The target here is a putative transcription coactivator from Bilateria, possibly just one domain of it, and the binder is a nanobody that we'll change a mutation or two at a time. Both the structures and the binding outcomes below are computed estimates, so they'd need experiments to confirm them.

Target: MSFNVGDRVFAKVRGYPPWPARVEDCIGDKSKPKAQKYSVLFYGTYETATLGPKDLFAYKDFKDKYGQQQKRKFFNEGLWEIENNPTVTPPGLGGLAAKLQ
Starting nanobody: QVQLQESGGGLVQAGGSLRLSCAAAGRTDGILATGWFRQAPGKEREFVGTMTGVFGFTYYADSVKGRFIISRDNAKNTVYLQMNSLKPEDTAVYYCAAAVRIPGTSEVPDYWGQGTQVTVSS

Predicted starting complex, target first:
Amino acid sequence: MSFNVGDRVFAKVRGYPPWPARVEDCIGDKSKPKAQKYSVLFYGTYETATLGPKDLFAYKDFKDKYGQQQKRKFFNEGLWEIENNPTVTPPGLGGLAAKLQ
Amino acid sequence: QVQLQESGGGLVQAGGSLRLSCAAAGRTDGILATGWFRQAPGKEREFVGTMTGVFGFTYYADSVKGRFIISRDNAKNTVYLQMNSLKPEDTAVYYCAAAVRIPGTSEVPDYWGQGTQVTVSS
């Protein structure tokens, strides 16, 4: 599976449910899709990570499976954003937050 | 509002270790990241390292990689900076800061502690 910048996904980080996220960058040789890496922005938390395609699930296809409300901090805010403000520019990641990139 | 209080600074000999604490109070449920900065006399404040609030990703300045470790205790709303193999050039006032999401918005202002002095003698 390959993804494009701006794609809405659920992104899997170990120890957490698949999380609403947006693809921010595609890294590597496009002729080798399984070797691609993706920089993602997590909705709700505005954290970023680089993940392989096996950890990404298209939002449209997995919304029913992974898009249920949860008690995890910021998860439900992320669900609202992926549906209602998917193009959010992380605000003023103030001096500290800018370092998270 | 979030209030941050650093502690654990002091005098230590080169090669030694010290652990700083950053205790958060107030609306701590909005913290997206906590980080450490330092400022030596006559120098600009520089980034030391950060930990994100949910996934706990850490990021360090090159000058401290491998020597400094950020950890947290969520039950105490506290982030730590473990400083190992200290050098005289690590002497500075160390500040913690937090990026805090404002409820119902995407705004994430920073809040700062008052600083704690670390002095590394040769």

Numbering simply runs along each chain, so it won't match the usual antibody schemes. In the starting model, CDR2 sits at the centre: the binder's Phe55 fills a greasy, largely aromatic pocket formed by the target's Val13, Tyr16, Trp19 and Phe42, with Glu47 alongside, and Phe57 lies next to it on Val13, Thr48 and Ala49. From CDR1, Leu32 covers Thr45, Tyr46 and Phe74. From CDR3, Arg101 forms a salt bridge with Glu81 and hydrogen bonds with Tyr46 and the backbone of Gly44, while Val108 rests on Tyr46 and Pro91. Each mutant below is compared with the running best, which at first is this design.

The first mutant is G30L, in CDR1. For the G30L variant, we'd expect binding to be on par with the running best's. Gly30 only grazes the target's Lys73 and Phe74, and Leu30 does no more. Nearby, Asp29 loses its backbone hydrogen bond to Lys73 while Val54 gains packing there. My guess is that leucine finds too little surface to bury. The running best stays put.

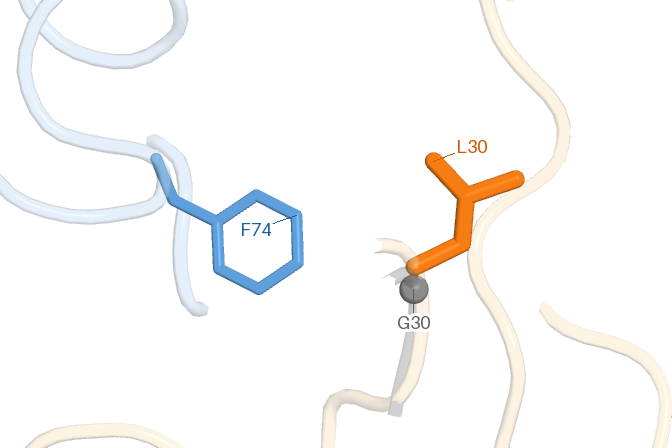
G30L in close-up, with the old side chain gray, the new one orange and the target's Phe74 blue. Dashes in these pictures mark polar contacts in a single prediction; some don't hold up in repeat predictions, and the text doesn't count them.

Next, G30L again, now with G53N in CDR2. Once both are made, the interaction with the target is predicted to be strengthened. Gly53 merely touches Glu47; Asn53 also reaches Lys73 and Phe74, and Val108 picks up Leu93. G30L alone is level, so the gain depends on G53N, with or without help from Leu30. A polar side chain plausibly suits this charged spot. This double mutant becomes the running best.

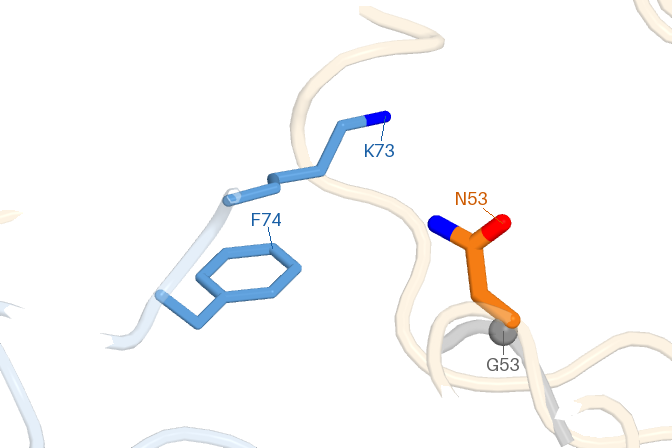
G53N in close-up, beside the target's Lys73 and Phe74.

Now F57L with Y59M, both in CDR2. Relative to the running best, the pair makes the nanobody a poorer predicted binder of the target. Phe57 packs on Val13 and Ala49, whereas Leu57 just brushes Glu47 and Thr48. Tyr59's side chain hydrogen-bonds to the backbone of Thr48 and packs on Leu100; Met59 holds nothing steadily. Both positions lose contact, so the blame can't be divided. The running best is unchanged.

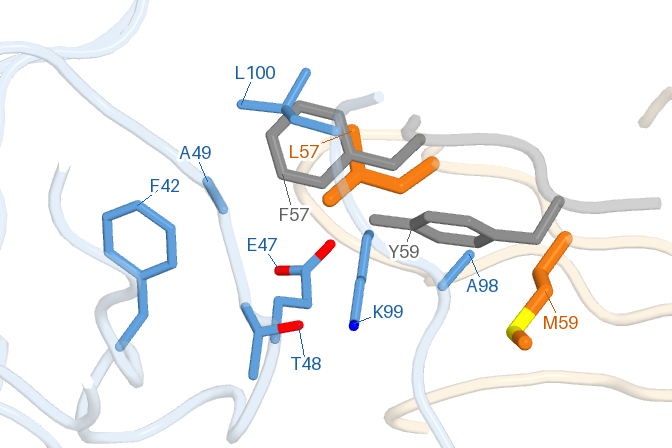
F57L and Y59M in close-up, near the target's Glu47, Thr48, Ala49 and Leu100.

F57T tests position 57 by itself. For the F57T variant, we'd expect binding to be weaker than the running best's. Thr57 keeps no steady contact with the target, so the packing on Val13 and Ala49 goes. Threonine is probably too small and too polar to replace the ring. The mutation isn't kept.

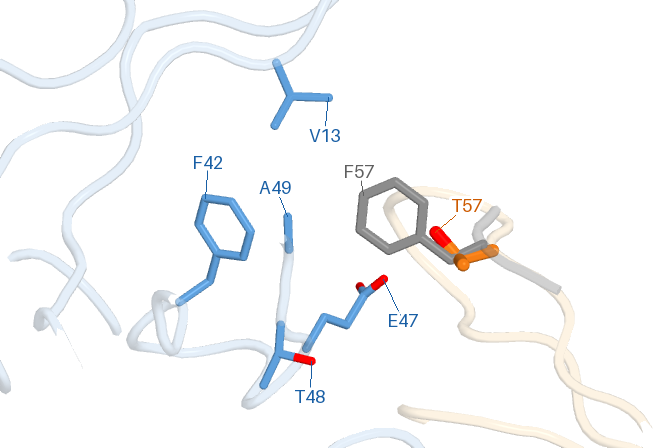
F57T in close-up, with the target's Val13, Thr48 and Ala49 among the residues drawn.

F55Y adds a single hydroxyl to the central Phe55. Once F55Y is made, the interaction with the target is predicted to be badly undermined. Tyr55 still packs on Val13, Tyr16, Phe42 and Glu47 and keeps its backbone hydrogen bond to Glu47, but it loses Trp19. New hydrogen bonds from Ser106 to Glu81 and Asn85 don't make up for that. The likely problem is a polar group in a greasy pocket. Phe55 stays.

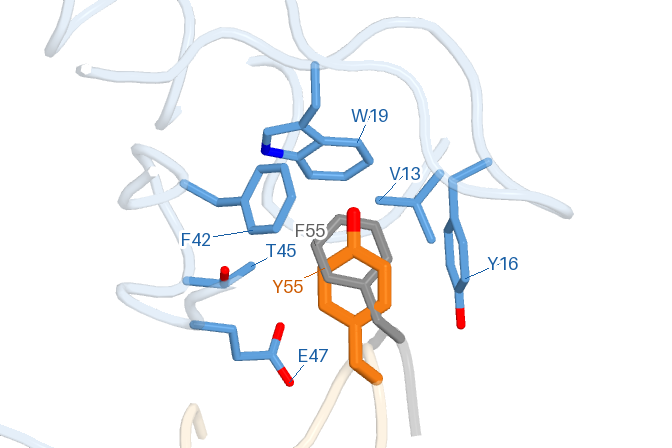
F55Y in close-up, in the pocket lined by the target's Val13, Tyr16, Trp19 and Phe42.

D29S in CDR1 comes paired with Y59L in CDR2. Relative to the running best, this mutant is modelled as an equivalent binder of the target. Ser29 grazes Lys73 and Phe74 just as Asp29 does. Leu59 drops Tyr59's hydrogen bond and its packing on Leu100, and Val108 loses Pro91 and Leu93. The contacts alone don't explain the level result, though it hints that Tyr59's contacts are worth little. The running best stands.

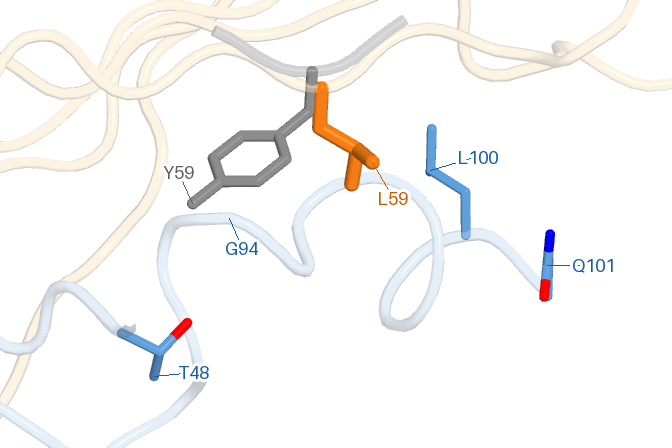
Y59L in close-up, near the target's Thr48, Gly94 and Leu100.

F57L returns, this time with Y59V. For this variant, we'd expect binding to be weaker than the running best's. Val59 does pack on Lys99 and Leu100, but Leu57 again only skims Glu47 and Thr48, and Phe55 loses Val13. Leucine probably covers this patch less well than a ring does, though the pairing leaves some doubt. Neither mutation is carried forward.

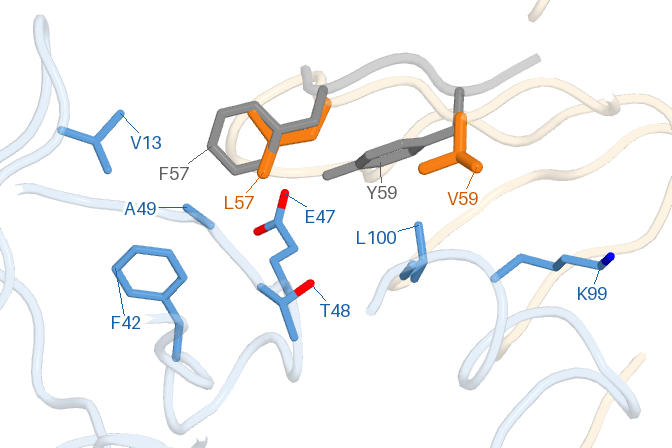
F57L and Y59V in close-up, near the target's Val13, Thr48, Ala49, Lys99 and Leu100.

D29W in CDR1 is tried with V108M in CDR3. Once both are made, the interaction with the target is predicted to be undermined. Trp29 touches Lys73 and Phe74 as lightly as Asp29 does. Met108 keeps Val108's packing on Tyr46, Pro91 and Leu93 and adds Pro90, and Asn53 gains a hydrogen bond to Lys73. Nothing in those contacts accounts for the loss, and the pair can't say which mutation causes it. The running best holds.

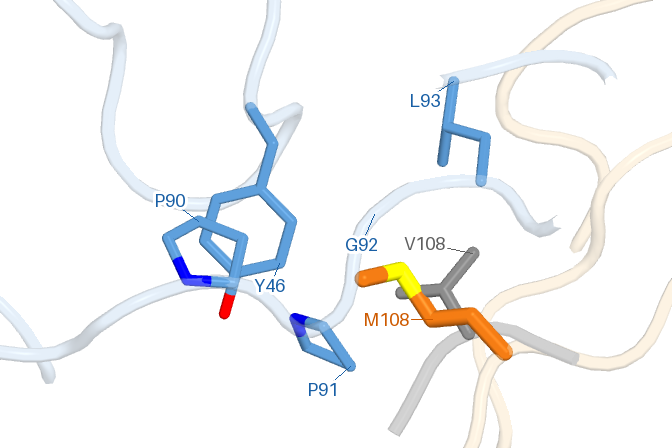
V108M in close-up, near the target's Tyr46, Pro90, Pro91 and Leu93.

L32F enlarges the CDR1 residue that packs on Thr45 and Phe74. Relative to the running best, L32F makes the nanobody a far poorer predicted binder of the target. Phe32 keeps both contacts and even adds Tyr46, but Val108 loses Tyr46 and Tyr59 loses Leu100. The bulkier ring may crowd its neighbours. Leu32 stays.

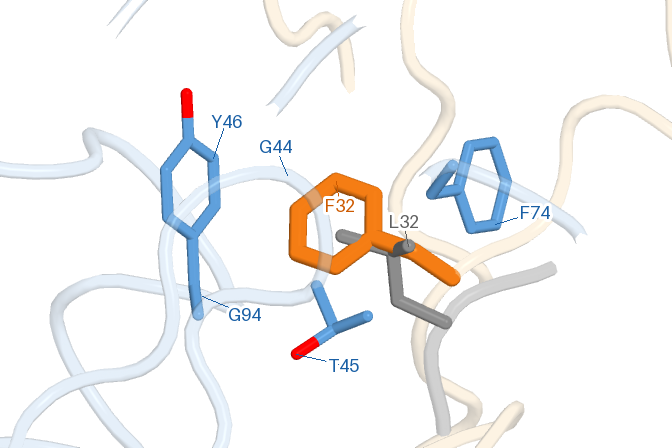
L32F in close-up, against the target's Thr45, Tyr46 and Phe74.

F55I puts a branched aliphatic side chain in the central pocket. For the F55I variant, we'd expect binding to be weaker than the running best's. Ile55 still packs on Tyr16, Phe42 and Glu47 but gives up Val13 and Trp19. Extra backbone hydrogen bonds to Glu47 from Val54 and Gly56 don't rescue it. Isoleucine is smaller and has no ring, so it likely fills the pocket less well. It's dropped.

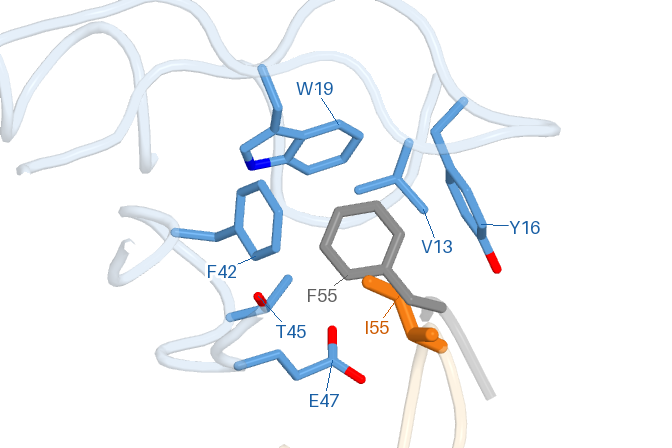
F55I in close-up, in the pocket with the target's Val13, Tyr16, Trp19 and Phe42.

L32N makes the same CDR1 position polar. Once L32N is made, the interaction with the target is predicted to be undermined. Asn32's side chain gains a hydrogen bond to the backbone of Thr45 but loses the packing on Thr45 and Phe74. One polar contact seems a poor trade for greasy cover here. Leucine remains in the running best.

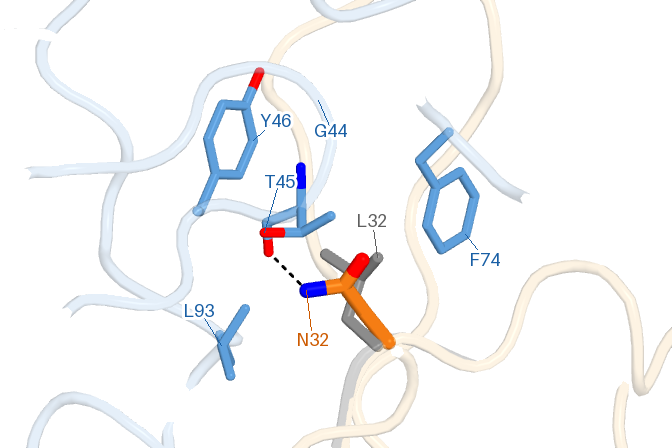
L32N in close-up, near the target's Thr45, Tyr46 and Phe74.

D110Y swaps an acid for an aromatic in CDR3. Relative to the running best, D110Y makes the nanobody a better predicted binder of the target. Asp110 only brushes Leu93, Gly94 and Leu96, while Tyr110 packs on Leu96. That outweighs Tyr59 losing Leu100 and Val108 losing Leu93. A ring presumably suits this nonpolar stretch better than a charge. D110Y joins G30L and G53N in the running best.

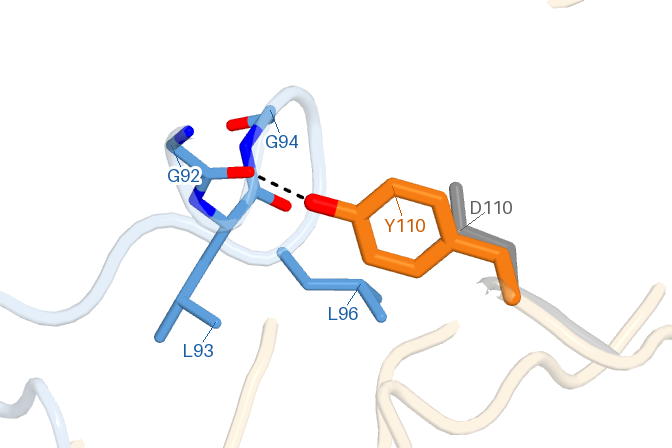
D110Y in close-up, near the target's Leu93, Gly94 and Leu96.

A99W places a large aromatic elsewhere in CDR3. For the A99W variant, we'd expect binding to be weaker than the running best's. Ala99 skims Leu93 and Leu96; Trp99 packs on both, and on Gly92. Yet the whole nanobody shifts on the target, and Val108 loses Tyr46. The extra bulk probably forces that move. Ala99 stays.

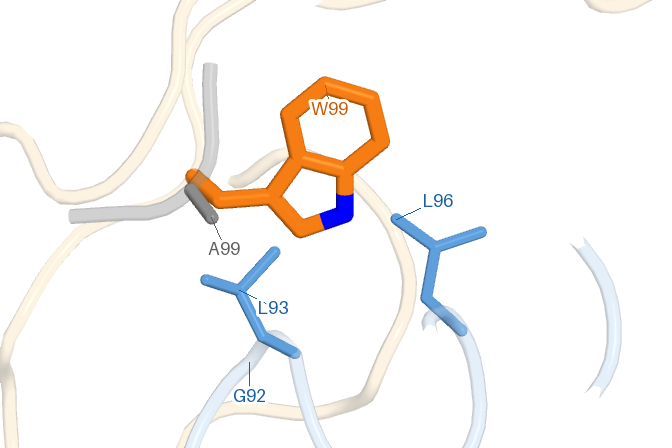
A99W in close-up, against the target's Gly92, Leu93 and Leu96.

P103N and S106G change the CDR3 loop together. Once both are made, the interaction with the target is predicted to be strengthened. Locally little happens: Asn103 lightly touches Tyr46, which Pro103 doesn't, and Gly106 grazes the same Tyr46, Val88, Pro90 and Pro91 as Ser106. Elsewhere, Asp29's backbone and Asn53 both hydrogen-bond to Lys73, and Leu32 gains Tyr46. The contacts don't show how the loop brings this about, or which mutation matters. Both enter the running best.

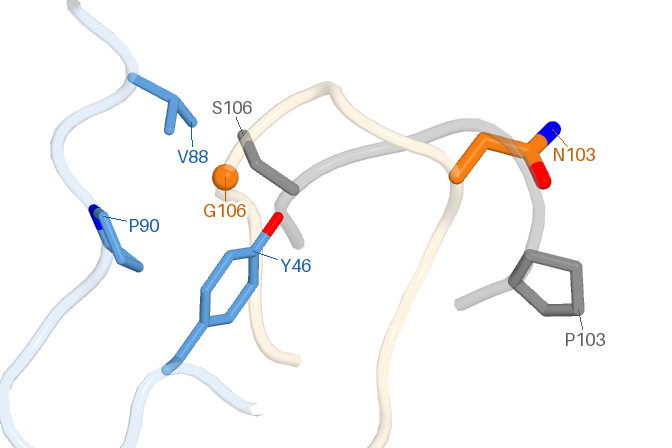
P103N and S106G in close-up, near the target's Tyr46, Val88 and Pro90.

L32Y in CDR1 is tried with T105S in CDR3. Relative to the running best, this mutant is modelled as a far poorer binder of the target. Tyr32 keeps Thr45, Tyr46 and Phe74 but loses Leu93, which Ala33 loses too. Ser105 gives up a faint touch on Val88. As with L32F, a bulky ring at 32 may fit badly, though T105S could contribute. Neither is kept.

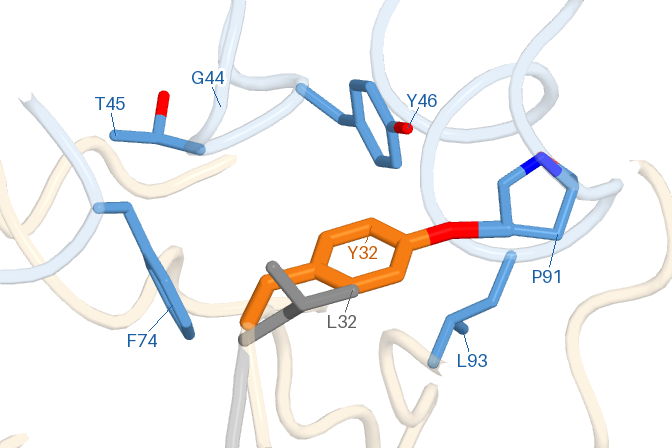
L32Y in close-up, near the target's Thr45, Tyr46, Phe74 and Leu93.

F55W comes with Y59A, both in CDR2. For this variant, we'd expect binding to be far weaker than the running best's. Trp55 keeps every contact of Phe55 and adds Thr45, and Ala59 still packs on Gly94 as Tyr59 does. The contact list doesn't explain the drop; tryptophan may simply be too big for the pocket. The running best is unchanged.

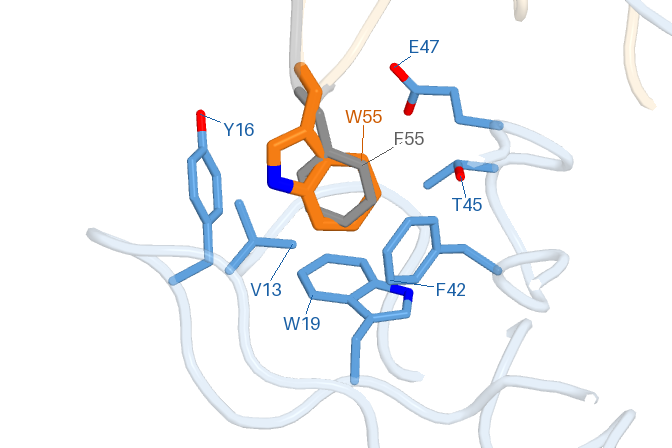
F55W in close-up, in the pocket with the target's Tyr16, Trp19, Phe42 and Thr45.

F55Y reappears, now with Y59G. Once both are made, the interaction with the target is predicted to be undermined. Tyr55 holds all of Phe55's contacts this time, Trp19 included, while Gly59 loses Gly94. The buried hydroxyl remains the likeliest culprit, but Y59G may share the blame. Phe55 stays again.

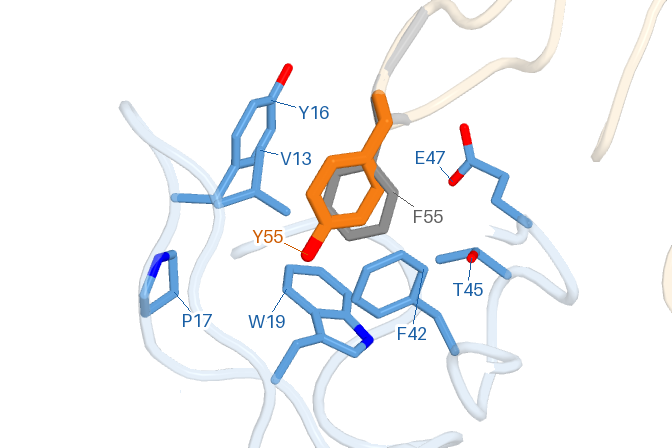
F55Y in close-up, near the target's Val13, Tyr16, Trp19 and Phe42.

F55L is paired with Y59N. Relative to the running best, this mutant is modelled as a far poorer binder of the target. Leu55 loses Val13 and Trp19, much as Ile55 does, and Asn59 has no steady contact. A smaller side chain without a ring probably underfills the pocket, though the pairing blurs the size of its share. Neither mutation is kept.

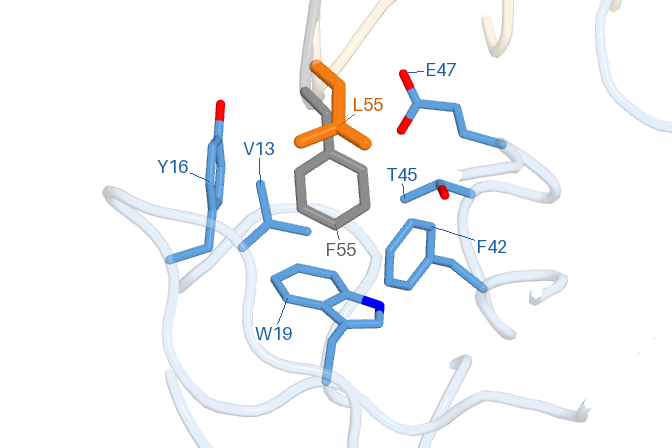
F55L in close-up, in the pocket with the target's Val13, Tyr16, Trp19 and Phe42.

That leaves the mutant carrying G30L, G53N, P103N, S106G and D110Y as the overall best, with predicted binding far stronger than the starting design's.

Final nanobody: QVQLQESGGGLVQAGGSLRLSCAAAGRTDLILATGWFRQAPGKEREFVGTMTNVFGFTYYADSVKGRFIISRDNAKNTVYLQMNSLKPEDTAVYYCAAAVRINGTGEVPYYWGQGTQVTVSS

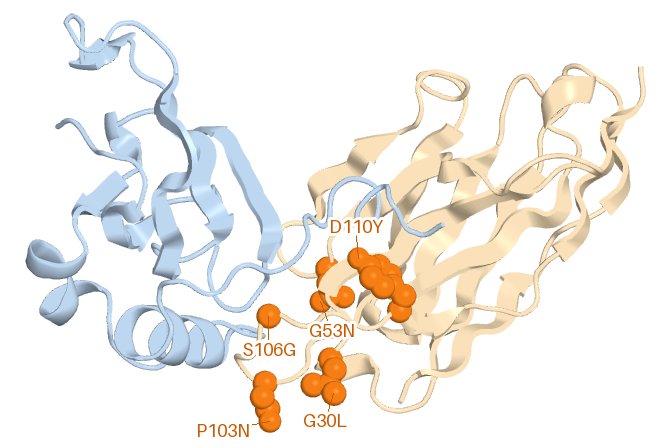
The whole final complex, target pale blue and nanobody pale orange, with the side chains that differ from the start as orange spheres.

So what does this target want from a binder? Above all, the predictions favor phenylalanine at 55, in the pocket of Val13, Tyr16, Trp19 and Phe42. Tyrosine and isoleucine each look worse there on their own, and tryptophan and leucine look worse in pairs. Keep an aromatic at 57 as well: threonine alone weakens the prediction, and leucine does no better in its two pairs. At 32, a mid-sized greasy side chain is favored over a polar asparagine or a bulkier ring.

Around the edges, asparagine at 53 suits the ground near Lys73 and Glu47, and tyrosine at 110 suits the nonpolar stretch around Leu96 better than an acid does. Arg101 is never varied, but its salt bridge with Glu81 persists in the final model, so it's sensible to keep. Position 59 may be more forgiving, though it is never changed alone. Avoid forcing bulk in at 99, and don't judge a mutation by counting contacts: several mutants here gain some and are still predicted to bind less well.